Client: What surface does this nanobody cover on the target, a BspA family leucine-rich repeat surface protein from Prevotellaceae?

Target: CSALTKLDVTNFDTRNVTNIGYMFYCCSALTKLDLTNFDTRNVTDMSGMFVGCSALTMLDVTNFDTRNVTDMKLMFYGCSSLTELDLRSFDTSNVIYMDLMFVNCSSLTELDLTNFDTKNVTGMYGMFINCSSLTELDLTSFDTRNVSKMDEMFRNCSSLTELDLTSFDTRNVTEIDDMFSGCSSLTTLHCNDERIRQAYKMSGR

Starting nanobody: QVQLVESGGGLVQAEGSLRLSCLVSGDTSSFIAIGWYRQAPGKQREFVARITLYGLISYADSVRGRFTISKDNSKKTLYLQMGSLQPEDTAVYYCRLHQNRGYWGQGTQVTVSS

The two are predicted to dock like this:
């Protein structure tokens, strides 16, 4: 997989497929991928789907039907050459796991997650580790009532200057270490939750 | 139920080396990541190294090139090979496993003398 520079999936029939996790794992030489013929309506597991696709500069997933997806762990881990990623067509209302979802998406300058419904999410561990080119991130639509893991969530988001976490609630959170480690430009945090405010104060960013 | 037991800590001179081990017991079928963290006196616990579900390895900048993380699945053991140790590496080192929840080991002391 790491040596492939092209992969033709235009004739692949996905209508009855429920698990496409790892499908393009470590396709690190792949520079483009045409997914227009994918029918993902029955997919429940997209974990790690694009892990290590570090040469992709564009990835069009706007035709994906994610209404039945419960697992998005590591989905875009290491997509370090993507400069944009349009997830506005995603329905995340059934998603439970978003751990490590955007680790090392270090070329993204923006990421619109305002359509994400996170009411069922329990894992947000390391969700944005090393998203070092993001200058803003709007998480006001996030519902964190069921989240148990927030540790390292924003580690090394070194270009963020302001973050609004007023929608965040740590009532079920058991893991919160290093939430803001390496957020060296983050001078403004809007947050009512005392555990998150303490993590920000202690981070030494 | 998961348990993590660290070993291999001790006193070592600067520029020396140590290998830490973390024995993992219990059900790890929901494994996401396993790694090492450390806490120096008076400081917050900080990330050292991690291996993810897909075998991707990450290091903190302060240890890159000097430390090597590895695991042996047959022995259910995570390792941290620490080389070129400096006094600032002195800390309690903790093994941590992420799966359906986070688990911490008890820690093992590493002391690097000048």
């Amino acid at each position: 997989c790491s040596a492939l520079t092209k992969l033709d999936v235009t004739n692949f029939d996905t209508r009855n497929v429920t698990n496409i996790g790892y499908m393009f794992y470590c396709c690190s030489a792949l520079t483009k991928l045409d997914l227009t013929n994918f029918d993902t309506r029955n997919v429940t597991d997209m974990s790690g789907m694009f892990v290590g696709c570090s040469a992709l500069t564009m990835l069009d997933v706007t035709n994906f039907d994610t209404r039945n997806v419960t697992d998005m762990k590591l989905m875009f881990y290491g997509c370090s050459s993507l400069t944009e990623l349009d997830l506005r067509s995603f329905d995340t209302s059934n998603v439970i796991y978003m751990d490590l979802m955007f680790v090392n998406c270090s070329s993204l300058t923006e990421l619109d997650l305002t359509n994400f419904d996170t009411k069922n999410v329990t894992g947000m561990y390391g969700m944005f580790i090393n998203c070092s080119s993001l200058t803003e991130l709007d998480l006001t639509s996030f519902d964190t009532r069921n989240v148990s893991k927030m540790d390292e969530m924003f580690r090394n988001c070194s270009s963020l200057t302001e973050l609004d976490l007023t929608s965040f609630d740590t009532r079920n959170v058991t893991e919160i270490d290093d939430m803001f480690s390496g957020c060296s430009s983050l001078t403004t945090l809007h947050c009512n939750d005392e555990r998150i405010r303490q993590a920000y104060k202690m981070s030494g960013r | 139920q998961v348990q993590l037991v660290e070993s291999g800590g001790g006193l070592v001179q600067a520029e020396g080396s140590l290998r830490l081990s973390c024995l993992v017991s219990g059900d790890t079928s929901s494994f996401i990541a396993i790694g090492w963290y450390r806490q120096a006196p008076g400081k917050q616990r900080e990330f050292v190294a991690r291996i993810t579900l897909y075998g991707l390895i990450s290091y903190a900048d302060s240890v890159r090139g000097r430390f090597t993380i590895s695991k042996d699945n047959s022995k259910k053991t995570l390792y941290l090979q620490m080389g070129s140790l400096q006094p600032e590496d002195t800390a309690v080192y903790y093994c941590r496993l992420h799966q359906n929840r986070g688990y911490w080991g008890q820690g093992t002391q590493v002391t690097v003398s000048s």

Consultant: It covers neighbouring loops, from a tyrosine-rich patch to a charged, largely acidic one. All structures and outcomes here are computed, not measured. Numbering is sequential along each chain, not by antibody convention.

Client: Is the R50→F/Y54→N mutant a poorer binder than the starting design?

Consultant: Yes, predicted far poorer. Originally, CDR2's R50 pairs with target E152, while binder Y54 lies against target Y22, Y25, V51 and L74. The mutant cannot be placed reliably; losing either charge or ring may be responsible.

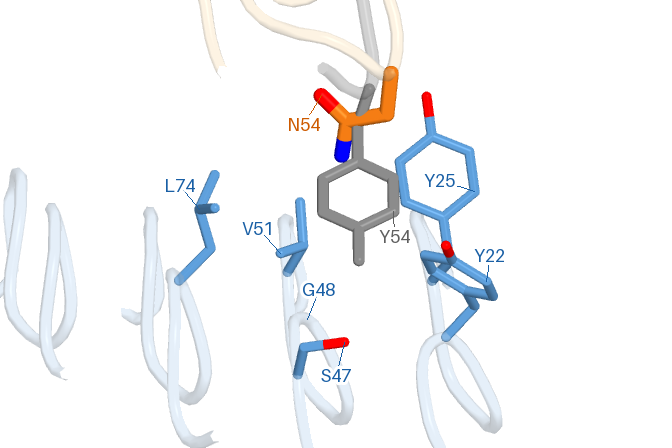
Y54→N overlaid on the earlier pose near target Y22, Y25, V51 and L74, with the old side chain gray, the new orange and target residues blue. These views use one predicted model apiece and draw its polar contacts as dashes; the description keeps to bonds found in a majority of the models.

Client: After Q99→E, does binding go down?

Consultant: No, predicted binding goes up, making this the current lead. This CDR3 residue loses its backbone hydrogen bond to target K149, but the pose shifts and binder R50 gains a salt bridge to target D151. The benefit may be indirect.

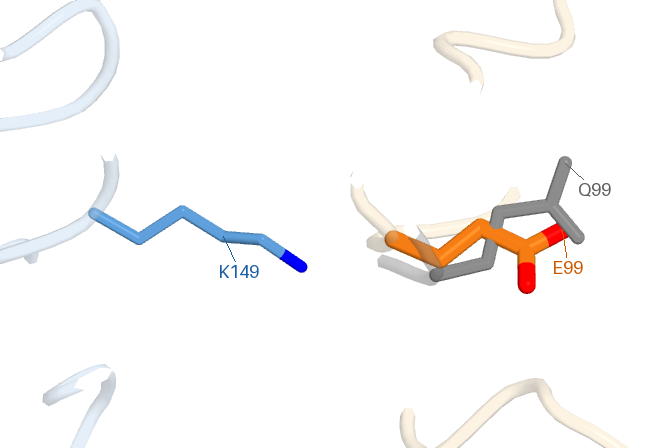
Q99→E beside target K149.

Client: Does the nanobody bind better with Y54→F/G55→I/S58→D/N100→W?

Consultant: No, it is predicted worse, with no trustworthy pose. In the current lead, S58 hydrogen-bonds to target E152, which aspartate might repel, but the four substitutions cannot be separated.

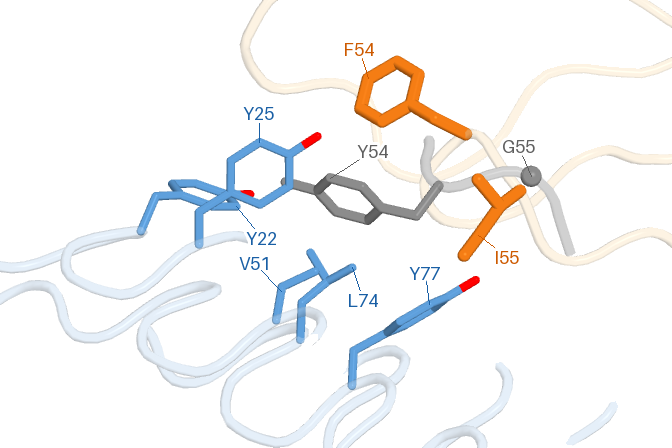
Y54→F/G55→I overlaid on the earlier pose near target Y22, Y25, V51, L74 and Y77.

Client: Is Y54→L/H98→R predicted to be the better binder?

Consultant: Yes, predicted better, and both carry forward. Leucine covers less of the tyrosine-rich patch. In CDR3, arginine replaces histidine's hydrogen bond to target D151 with salt bridges to D151 and E175, plausibly outweighing that loss.

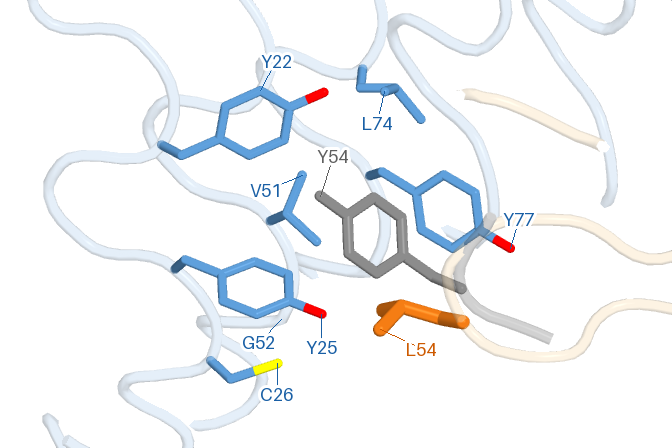
Y54→L among target Y22, Y25, V51, L74 and Y77.

Client: Can R50→S/L53→I be regarded as beneficial?

Consultant: No, it is predicted detrimental. Binder I53 settles against target Y22 and L74, but short, neutral serine gives up arginine's salt bridges to target D151 and E152, probably the greater effect.

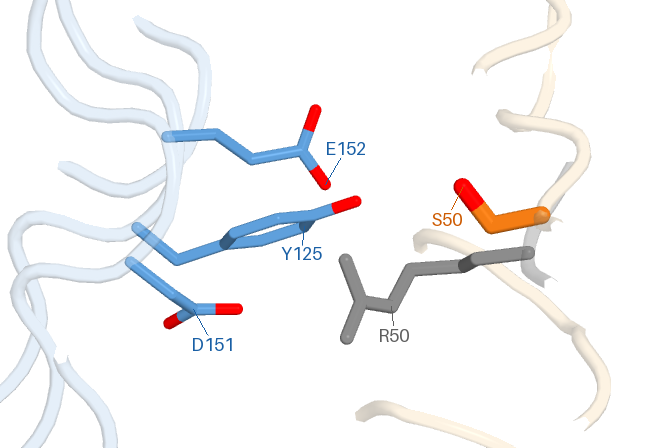
R50→S beside target Y125, D151 and E152.

Client: Is T52→D/L54→F/R96→N/G102→D a poorer binder than the current lead?

Consultant: No, it is predicted better and becomes the current lead. Binder F54 regains target Y22 and L74, and binder D52 keeps threonine's hydrogen bond to target Y77. CDR3 loses the salt bridges from R96 and R98 to target E175 but gains one from D102 to target K149. No single substitution can take the credit.

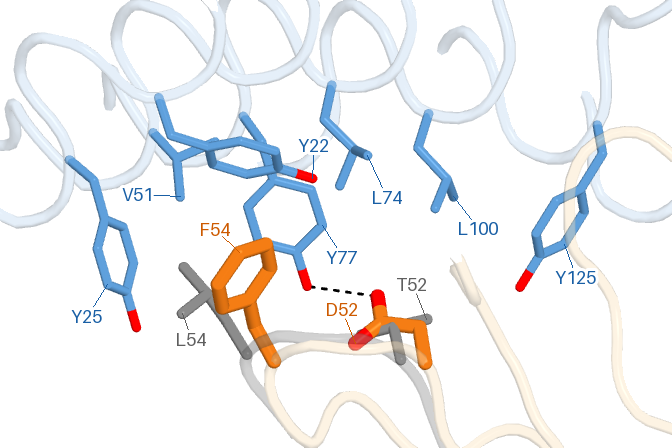
L54→F/T52→D with target Y22, Y25, V51, L74 and Y77.

Client: Does binding drop after F54→Y/R98→P?

Consultant: Yes, predicted binding drops steeply. Proline cannot keep arginine's salt bridge to target D151. The pose shifts, and binder Y54 leaves most of its patch, contacting target G52, Y77 and G78.

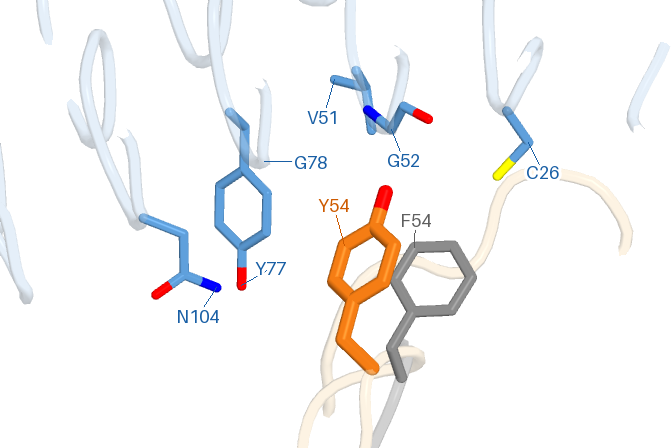
F54→Y near target G52, Y77 and G78, with the old binder overlaid on the new pose.

Client: Is binding better with D52→E/R98→H?

Consultant: No, it is predicted far worse. No dependable pose emerges, but mostly neutral histidine is presumably a poor replacement for arginine opposite target D151.

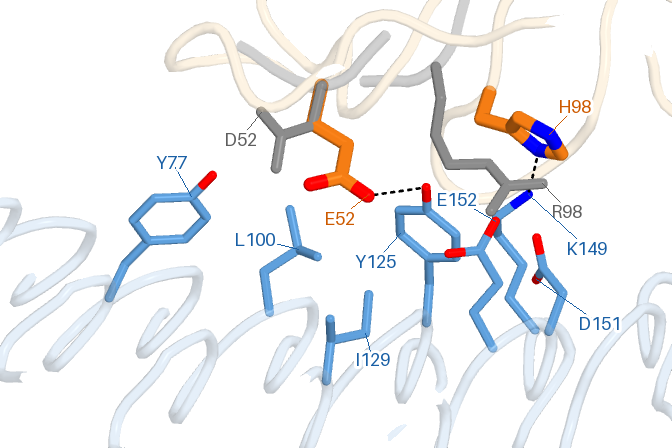
D52→E/R98→H with target Y77, Y125, K149 and D151.

Client: Is D52→E/F54→W/R98→Y/N100→D predicted to be the better binder?

Consultant: No, predicted far worse. Binder E52 and W54 keep their predecessors' contacts. Suspicion therefore falls on CDR3, where position 98 loses its salt bridge to target D151, and position 100 its hydrogen bond to target K73.

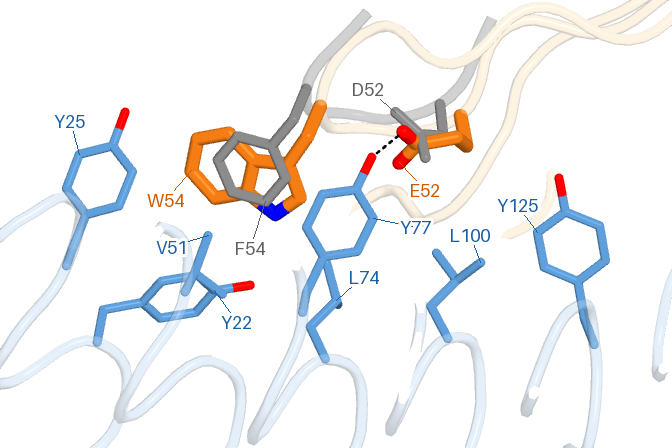
F54→W/D52→E with target Y22, Y25, Y77, L100 and Y125.

Client: Does D52→W/S58→Q/Y59→V/D102→K benefit engagement of the target?

Consultant: No, it is predicted highly detrimental. Binder K102 reaches target D151, E175 and D177 in a shifted pose. That apparently cannot repay losing the salt bridge to target K149 and CDR2's hydrogen bonds to target Y77, E152 and R155.

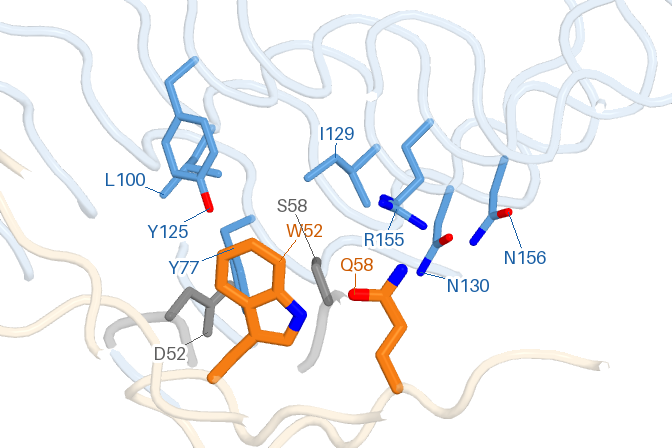
D52→W/S58→Q with target Y77, L100, Y125, I129 and R155.

Client: Is the I32→V mutant a poorer binder?

Consultant: Yes, predicted poorer. In CDR1, I32 rests against target K73, D99, L100 and Y125. Valine, one carbon smaller, no longer reaches D99, suggesting that filling this space matters.

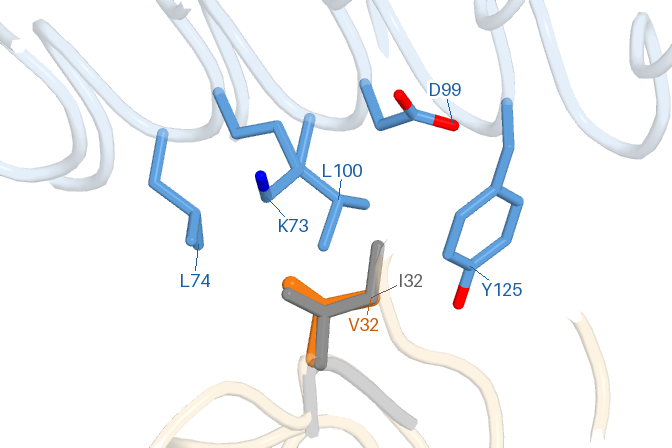
I32→V among target K73, D99, L100 and Y125.

Client: After R50→F/D102→R, does binding go down?

Consultant: Yes, predicted binding goes down. Phenylalanine forfeits the salt bridges to target D151 and E152. The nanobody sits differently, with its R102 taking over those acids instead of pairing with target K149, seemingly an inadequate exchange.

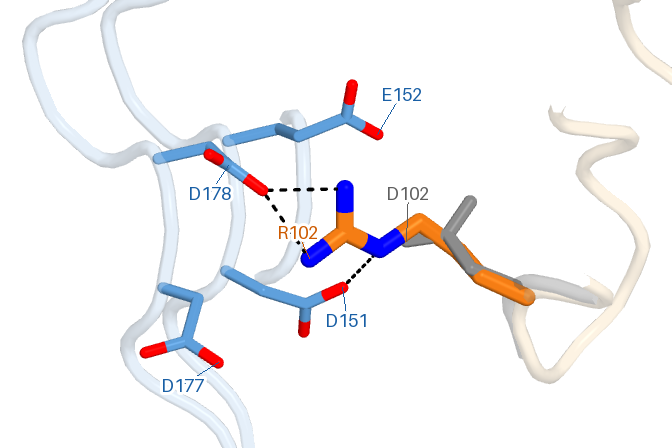
D102→R near target D151, E152 and D178, with the old binder overlaid on the new pose.

Client: Does the nanobody bind better with I32→S?

Consultant: No, it is predicted far worse. Serine loses target K73 and D99 and only grazes L100 and Y125. Together with valine's milder decline, this suggests the position needs hydrophobic bulk.

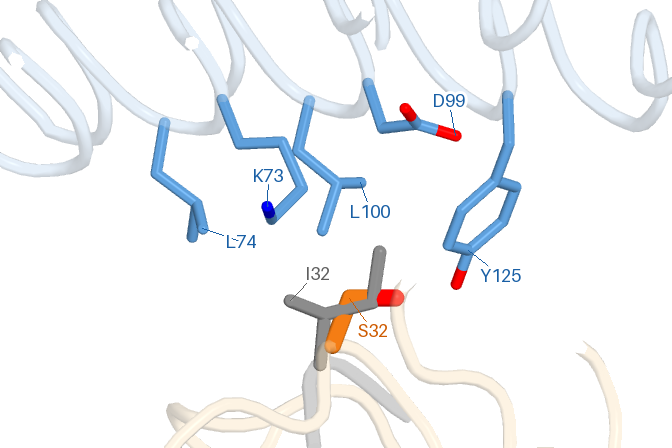
I32→S among target K73, D99, L100 and Y125.

Client: Is D52→T/F54→Y/R98→H/D102→S expected to be the better binder?

Consultant: No, it is expected to be far worse. Binder T52 and Y54 largely preserve the CDR2 contacts, but CDR3 loses its salt bridges to target D151 and K149, the likelier cause.

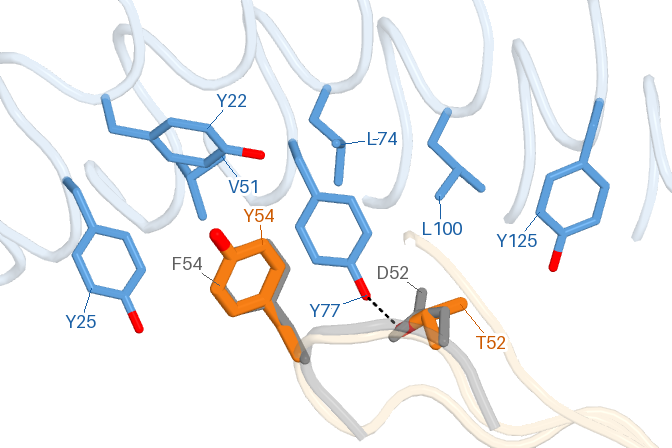
F54→Y/D52→T with target Y22, Y25, V51, L74 and Y77.

Client: Can L56→S/S58→I/Y59→I/R98→K be regarded as beneficial?

Consultant: No, it is predicted strongly detrimental. Lysine still pairs with target D151, so the damage may lie in CDR2, which loses packing against target I129, hydrogen bonds to target E152 and R155, and its own salt bridge to D151.

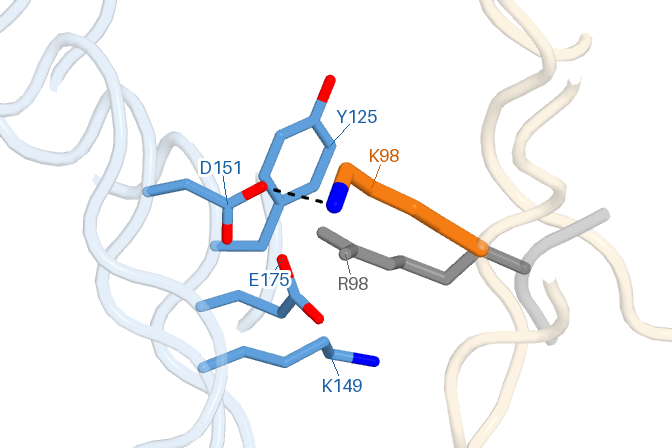
R98→K with target Y125, K149, D151 and E175.

Client: Which design is best overall?

Consultant: The current lead, carrying T52→D/Y54→F/R96→N/H98→R/Q99→E/G102→D, is predicted to bind far better than the start.

Its sequence: QVQLVESGGGLVQAEGSLRLSCLVSGDTSSFIAIGWYRQAPGKQREFVARIDLFGLISYADSVRGRFTISKDNSKKTLYLQMGSLQPEDTAVYYCNLRENRDYWGQGTQVTVSS

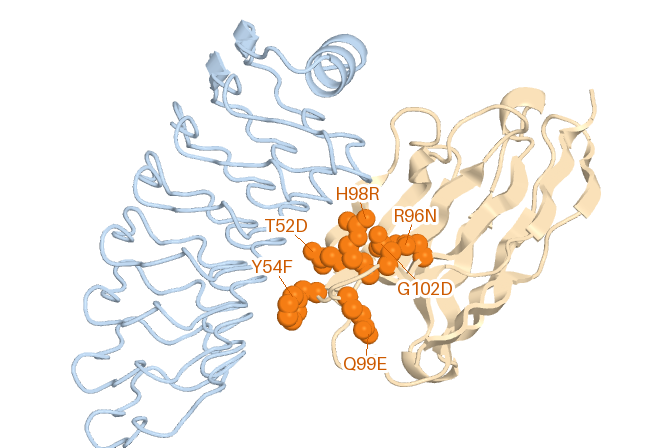
The final complex, with the target pale blue, the binder pale orange and side chains differing from the start as orange spheres.

Client: What does this target want from a binder?

Consultant: The predictions favor hydrophobic packing alongside matched charges. On the binder, that means isoleucine at 32, phenylalanine at 54 against the tyrosine-rich patch, arginines at 50 and 98 facing the target's D151 and E152 region, and aspartate at 102 opposite target K149. They also favor glutamate at binder position 99 and small hydrogen-bonding side chains at 52, 58 and 100.

They disfavor shrinking binder I32, replacing either arginine, or putting a positive charge at 102. Only positions 32 and 99 are changed alone, so the other preferences are inferred from combined substitutions.